# Editing a nanobody against a CUB domain-containing protein

The target is a CUB domain-containing protein from Branchiostoma floridae.

Target sequence: MSSVSCSNPAVLTGSSGNFTSPGYPGNYPNNARCSWLITVNSDKVVVIRFISFNLEYDSQCDYDSLTVHDGTNAAAPVLATLCGTSAGPVSTTGNNAFLLFTTDYSETESGFLATFTAEDPPRK

Starting nanobody, numbered sequentially along its chain: QVQLQESGGGLVQPGGSLRLSCAASGSISGFIFMGWYRQAPGKQRELVAAILDDGTTLYADSVKGRFTISRDNAKNTVYLQMNSLKPEDTAVYYCTAFDKEYWERYWGQGTQVTVSS

In silico complex, binder last:
């Protein structure tokens, strides 16, 4: 088994799609650094939901985490930093979401299977 | 409400093949995820194979190259072709589906697969 490397960022488009941690449903590798850029139609927002979610738990998510940003890169505002065994839906304010998955040198879990959908923004 | 019914389990010798079927009582077009988990005695249930609404297939490392998942929308059925079976594949196999409208998971009752000489 060669080392697993992630394309950075993986570019996802369209009105919906699915994506996983590397190795899913097997355990994700140590020392991973993977990212996804999701771009939907400019009049929509991105809603991310999880069918499965299992990352090494820490109260601060300092070890293994999936971070969701409201924009096109890691400088964009953070919407959520996720670890543990469940994750609720995350919605962006615009048509882009950027996700960063990082893992430390030890302790891996089964990872995640996620979906995104393009949805109408909330009305005011 | 959709119900899932597995069939095709049984006893087979190492190296043999089985084909599991999971028939849904209604349309499977509303599921974002259909797949198979298995549980051996004393072990945790694990995902074996899945097929997503976009056609993407997922496999546990332990079954890659030996198992193939497929779906037939006209028959509302998902299949798991299991080749080159090993004693460690012995388990109860459960069909599962995940409904995208209600965001809910459904389970079948399970079918036993036993690989023994």
């Amino acid at each position: 088994m060669s080392s697993v490397s992630c394309s950075n960022p993986a570019v996802l488009t369209g009105s919906s799609g699915n994506f996983t941690s590397p190795g899913y449903p097997g355990n994700y590798p140590n020392n991973a650094r993977c990212s996804w850029l999701i771009t939907v139609n400019s009049d929509k927002v991105v809603v991310i939901r999880f069918i499965s979610f299992n990352l090494e738990y820490d109260s601060q998510c300092d070890y293994d985490s999936l971070t969701v940003h409201d924009g096109t890169n890691a400088a964009a505002p953070v919407l959520a930093t996720l670890c543990g065994t469940s994750a609720g839906p995350v919605s962006t304010t615009g048509n882009n979401a950027f996700l960063l998955f990082t893992t430390d040198y030890s302790e891996t879990e089964s990872g995640f299977l996620a979906t995104f959908t393009a949805e109408d923004p909330p009305r005011k | 409400q959709v119900q899932l019914q597995e069939s095709g389990g049984g006893l087979v010798q190492p190296g043999g093949s089985l084909r599991l079927s999971c028939a849904a009582s209604g349309s499977i077009s509303g599921f974002i995820f259909m797949g198979w988990y298995r549980q051996a005695p004393g072990k945790q249930r694990e995902l074996v194979a899945a097929i997503l609404d976009d056609g993407t297939t997922l496999y546990a490392d332990s079954v890659k190259g030996r198992f193939t998942i497929s779906r037939d929308n006209a028959k509302n059925t998902v299949y798991l072709q299991m080749n080159s079976l090993k004693p460690e594949d012995t388990a109860v196999y459960y069909c599962t589906a995940f409904d995208k409208e209600y965001w809910e998971r459904y389970w079948g009752q399970g079918t036993q697969v036993t690989v023994s000489s």

All structures and binding outcomes here are computed rather than measured, so they may be mistaken.

1. With D53S in the nanobody's CDR2, predicted binding is stronger than at the start. The aspartate hydrogen-bonds to target N18, whereas the serine makes no lasting contact with the target. N18 still has a partner, because the neighboring binder residue D54 hydrogen-bonds to it in this design. Removing one of two adjacent negative charges may help the loop settle, though the contacts alone do not explain the gain. The D53S design becomes the current lead.

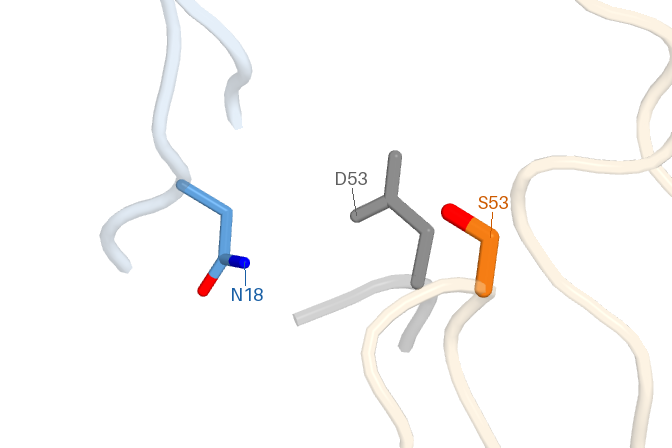
D53S beside target N18, with the old side chain in gray, the new one in orange and target residues in blue. Only one of the repeated predictions is pictured each time, with dashes for its possible hydrogen bonds; the discussion ignores those that don't recur across predictions.

2. W103Y, in CDR3, comes out behind the current lead in the prediction. The tryptophan lies against target R49, F50, I51 and T115 and hydrogen-bonds to the backbone of F50. Tyrosine keeps only the R49 contact, and the bond from binder D54 to target N18 also disappears. In these surroundings, the smaller ring seems unable to cover the same stretch of strand. W103 stays.

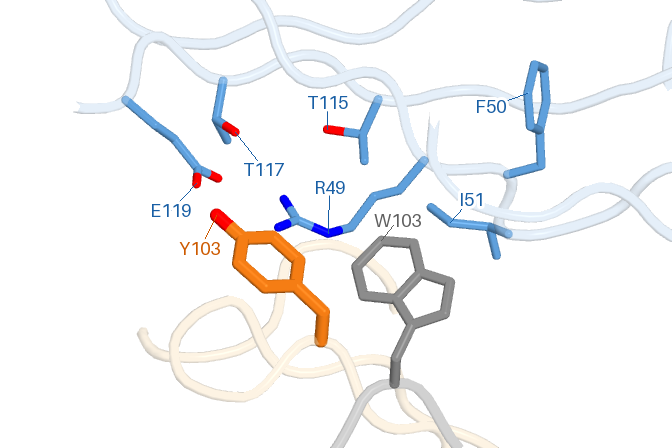
W103Y with target R49, F50, I51, T115, T117 and E119.

3. The CDR1 edit I32V leaves predicted binding about the same. Isoleucine and valine both rest against target I51, and both are branched and nonpolar, so the extra carbon of isoleucine appears to add little. The edit is not carried forward.

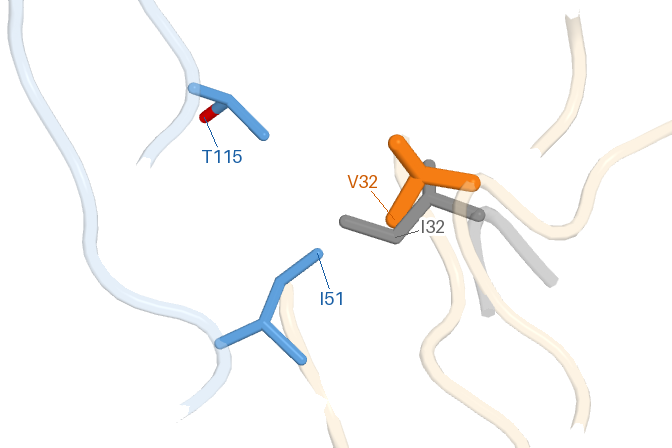
I32V near target I51 and T115.

4. L52V, in CDR2, is computed to be unfavorable. Leucine fits against target N18 and L113, while the shorter valine only grazes them. Binder L58 picks up a contact with L113, but this apparently does not make up for the lost reach. The current lead keeps L52.

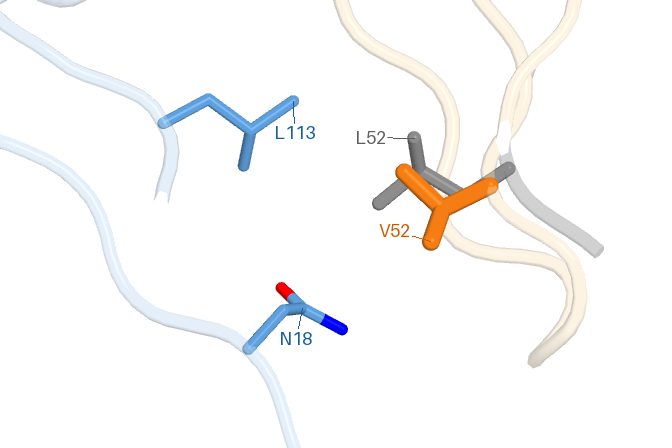
L52V alongside target N18 and L113.

5. After R105Y in CDR3, the modelled interface deteriorates sharply. The arginine hydrogen-bonds to target S52 and to the backbone of target I51. With tyrosine, the nanobody cannot be placed reliably, so there are no new contacts to interpret. A plausible reason is that arginine's long, flexible chain ends in several hydrogen-bond donors, which a rigid ring with one hydroxyl cannot replace. R105 is retained.

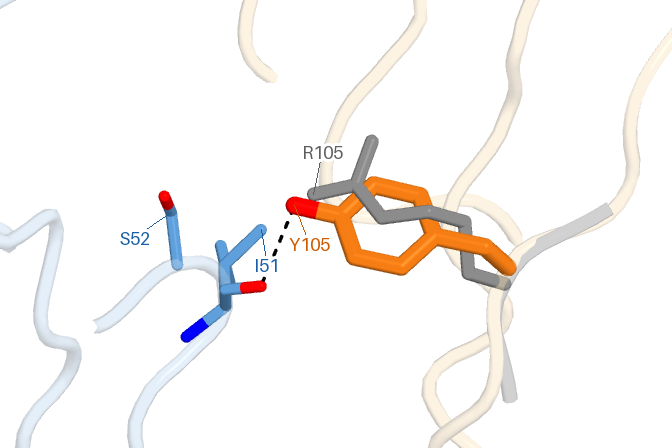
R105Y with target I51 and S52.

6. Predicted binding is weaker with W103R. Of the tryptophan's four packing partners, the arginine keeps only target R49, which brings two positive charges close together. It also lies against target E119 and forms a salt bridge with it. The nanobody shifts, separating binder I32 from target I51 and breaking the bond between binder D54 and target N18. The new ion pair seems too little to pay for these losses, and the edit is dropped.

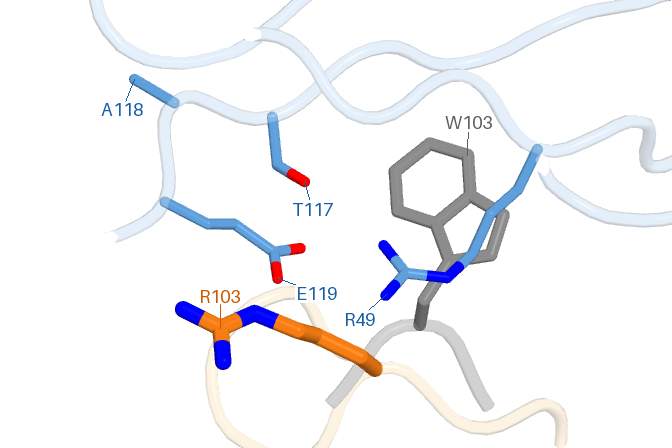
W103R with target R49, T117, A118 and E119, the earlier binder superimposed on this design's pose.

7. D54N, in CDR2, comes out far behind in the prediction. The aspartate hydrogen-bonds to target N18, while the asparagine design has no dependable placement on the target. The two side chains are similar in size and both can accept hydrogen bonds, which suggests that the charge matters. A carboxylate may hold the amide of N18 more firmly, or help shape its own loop. D54 stays.

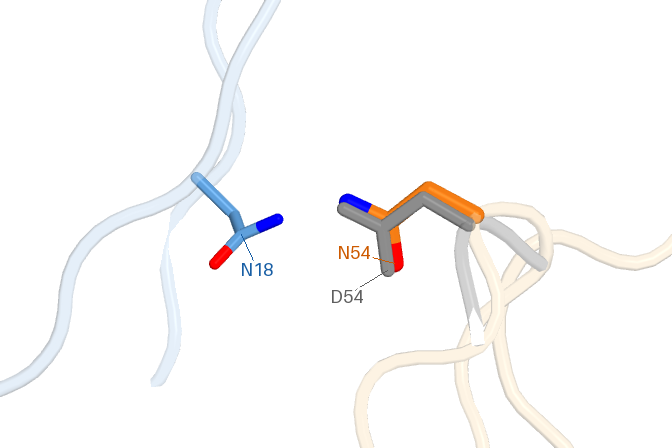
D54N next to target N18.

8. The edit I32R is computed to be highly unfavorable. Isoleucine makes a nonpolar contact with target I51, and with arginine the position of the whole nanobody becomes uncertain. Since valine is tolerated here, the site probably accepts a little less bulk but is poorly suited to a long, charged chain. The current lead keeps I32.

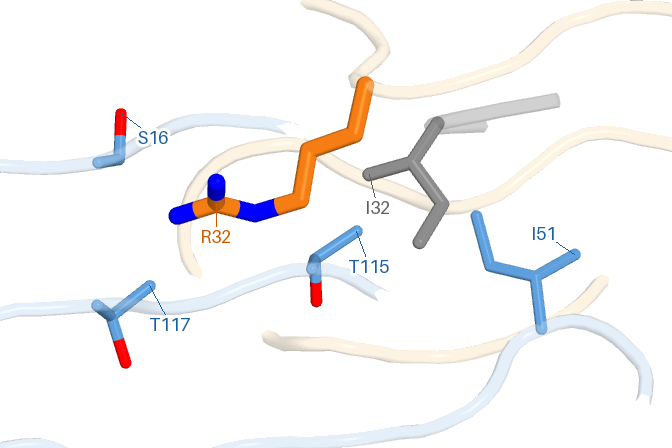
I32R among target S16, I51, T115 and T117.

9. With Y59H in CDR2, the modelled interface deteriorates. Tyrosine and histidine each only brush target P25, so the local contacts do not explain the result. Elsewhere, binder D54 loses its hydrogen bond to target N18, which hints at an indirect effect through the loop. The edit is set aside.

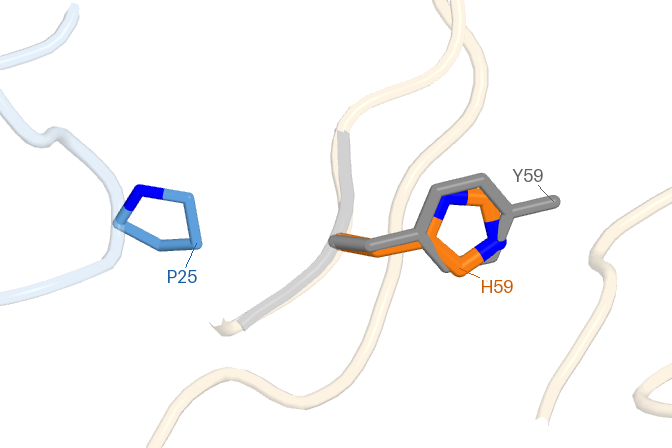
Y59H near target P25.

10. W103N makes predicted binding much weaker. Where tryptophan spans target R49, F50, I51 and T115, asparagine yields no trustworthy arrangement of the complex. Its amide could in principle donate a hydrogen bond, as tryptophan does to the F50 backbone, but it probably lacks the reach and the broad nonpolar face that this patch favors. The current lead is unchanged.

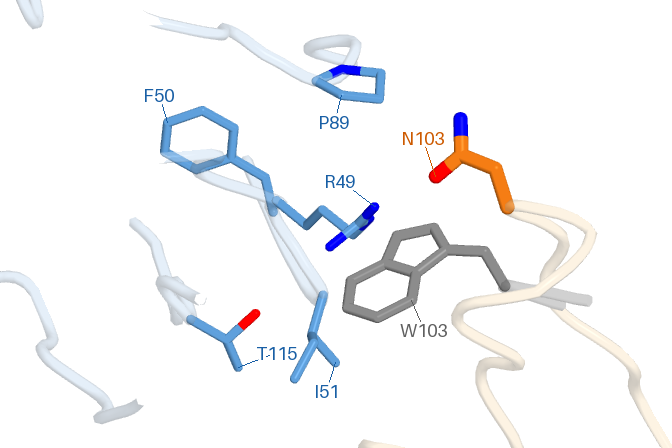
W103N with target R49, F50, I51, P89 and T115.

11. The W103F design comes out far behind the current lead in the prediction. Tryptophan's packing and its bond to the target F50 backbone give way to a complex too uncertain to read. Phenylalanine is aromatic, but it is smaller and its side chain cannot donate a hydrogen bond. Tyrosine costs less in the same background, suggesting that a polar group on the ring has value here. The edit is not kept.

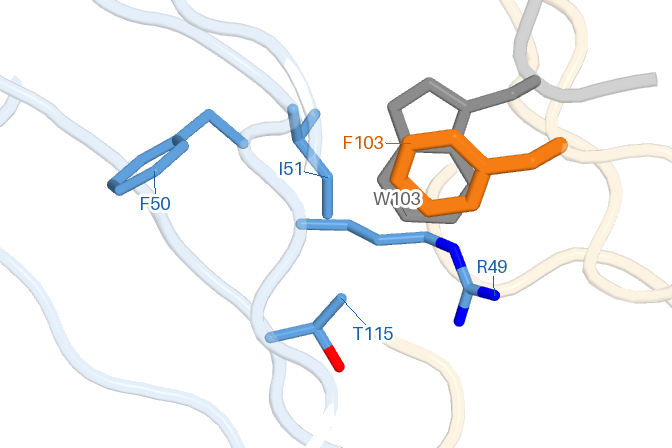
W103F beside target R49, F50, I51 and T115.

12. For W103G, the computed effect is strongly unfavorable. Glycine removes the entire side chain that meets target R49, F50, I51 and T115, and no reliable binding position emerges. The missing surface is the likeliest cause, although glycine may also make CDR3 more flexible. W103 remains in the current lead.

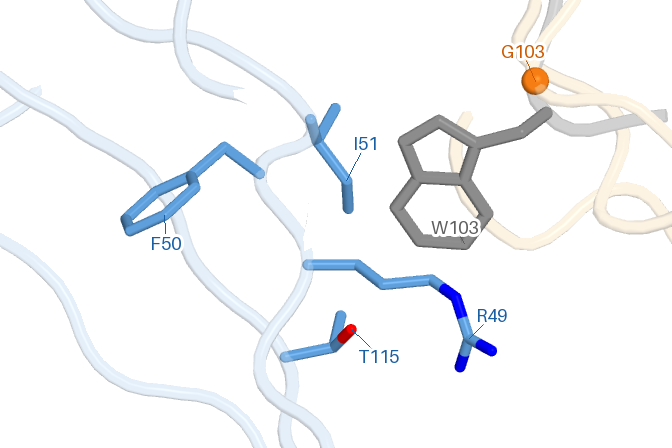
W103G superimposed on the earlier design's pose, with target R49, F50, I51 and T115.

13. F33I, in CDR1, gives much weaker predicted binding. The phenylalanine ring presses against target I51 and L113, both of which isoleucine hardly reaches. Binder D54 also loses its bond to target N18, and binder W103 loses both its packing and its backbone hydrogen bond with target F50. The ring therefore seems to help seat the other two loops, a job that nonpolar character alone does not do. F33 stays.

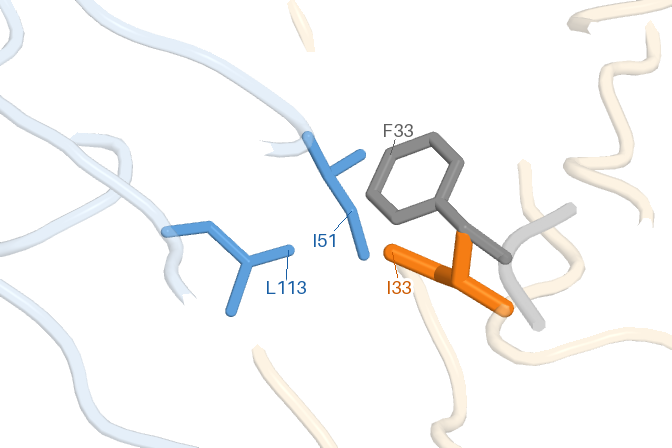
F33I with target I51 and L113.

14. With F98V in CDR3, the modelled interface improves greatly. Phenylalanine sits against target I51, while valine only skims it. Binder L58 gains a contact with target L113, and binder W103 gives up its hydrogen bond to the target F50 backbone. These contacts do not readily explain so large a gain. One possibility is that the bulky ring crowds the region around I51, where binder I32, F33 and W103 also gather, and that valine lets the surfaces fit more comfortably. D53S+F98V becomes the current lead.

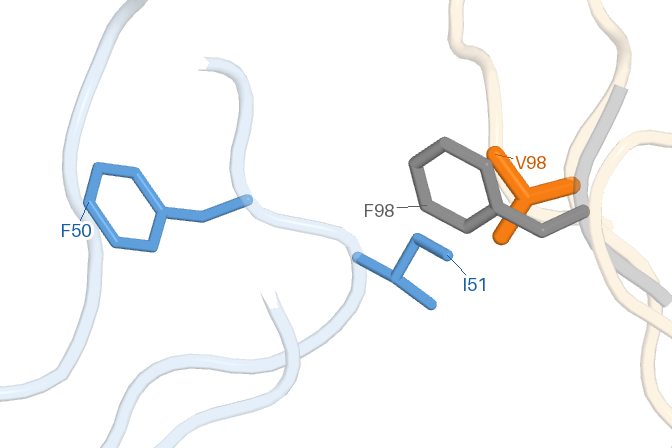
F98V near target F50 and I51.

15. W103Y, now made on D53S+F98V, comes out ahead in the prediction. Here the tryptophan lies against target R49, F50, I51 and T115 without a hydrogen bond. Tyrosine keeps the first three contacts and hydrogen-bonds to T115. The same edit is computed to be unfavorable in design 2, and the two backgrounds differ only by F98V. The smaller residue at binder position 98 may let tyrosine settle onto the strand, and there is no longer a backbone bond to forfeit. The current lead is now D53S+F98V+W103Y.

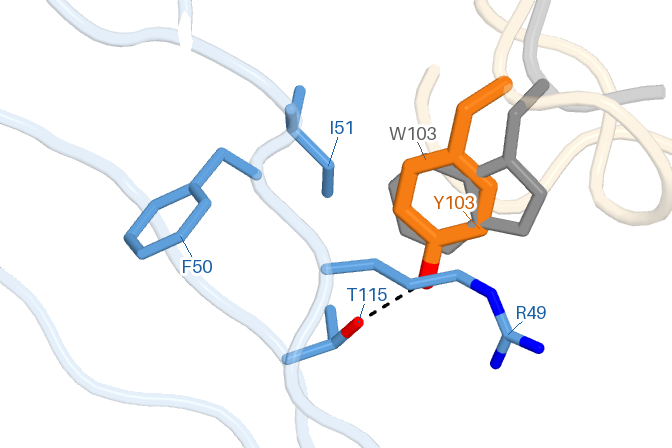
W103Y alongside target R49, F50, I51 and T115.

16. G30R, in CDR1, comes out about level with the current lead in the prediction. Neither glycine nor arginine holds a consistent contact with the target, so this position probably lies outside the binding surface. Binder Y103 gains some packing against target T115, with no clear benefit. The edit is not carried forward.

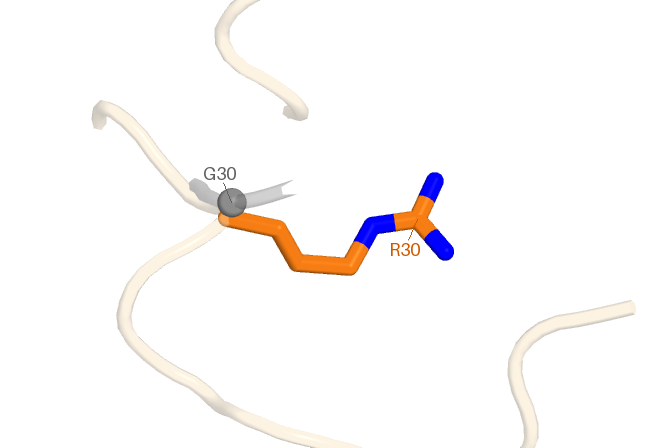
G30R, with no target residue near enough to be drawn.

The best design overall is D53S+F98V+W103Y. Its predicted binding is much stronger than that of the starting nanobody, and its interface is modelled with confidence.

Final sequence: QVQLQESGGGLVQPGGSLRLSCAASGSISGFIFMGWYRQAPGKQRELVAAILSDGTTLYADSVKGRFTISRDNAKNTVYLQMNSLKPEDTAVYYCTAVDKEYYERYWGQGTQVTVSS

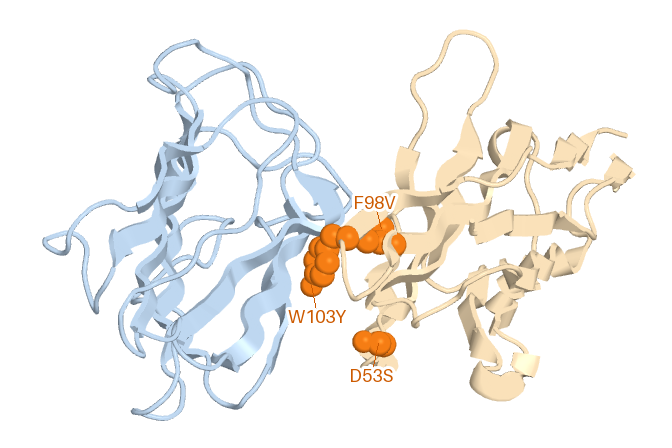
The whole final complex, with the target in pale blue, the binder in pale orange and the side chains of D53S+F98V+W103Y as orange spheres.

The predictions favor a binder that covers the nonpolar strand residues I51 and L113 of this target with well-fitted side chains. On the binder, that means an aromatic ring at 33, a compact aliphatic residue such as isoleucine or valine at 32, and leucine's reach at 52. Binder L58 links target L113 to the loop residue Y24, while framework residue L47 of the binder covers target Y24 and P25. At binder position 98, valine is strongly preferred to phenylalanine even though it touches the target less.

Around this patch, the predictions favor hydrogen bonds from binder D54 to target N18, and from binder R105 to target S52 and the I51 backbone. Serine is preferred to aspartate at binder position 53. Binder position 103 does best with an aromatic ring that can also donate a hydrogen bond: tryptophan when 98 is phenylalanine, and tyrosine, bonded to target T115, when 98 is valine.

The computed outcomes argue against arginine at binder positions 32 or 103, against phenylalanine or small residues at 103, and against shrinking F33 or L52. They also disfavor R105Y and the modest-looking D54N and Y59H. Positions 98 and 103 are best chosen together, since the residue at 98 changes which ring the predictions prefer at 103.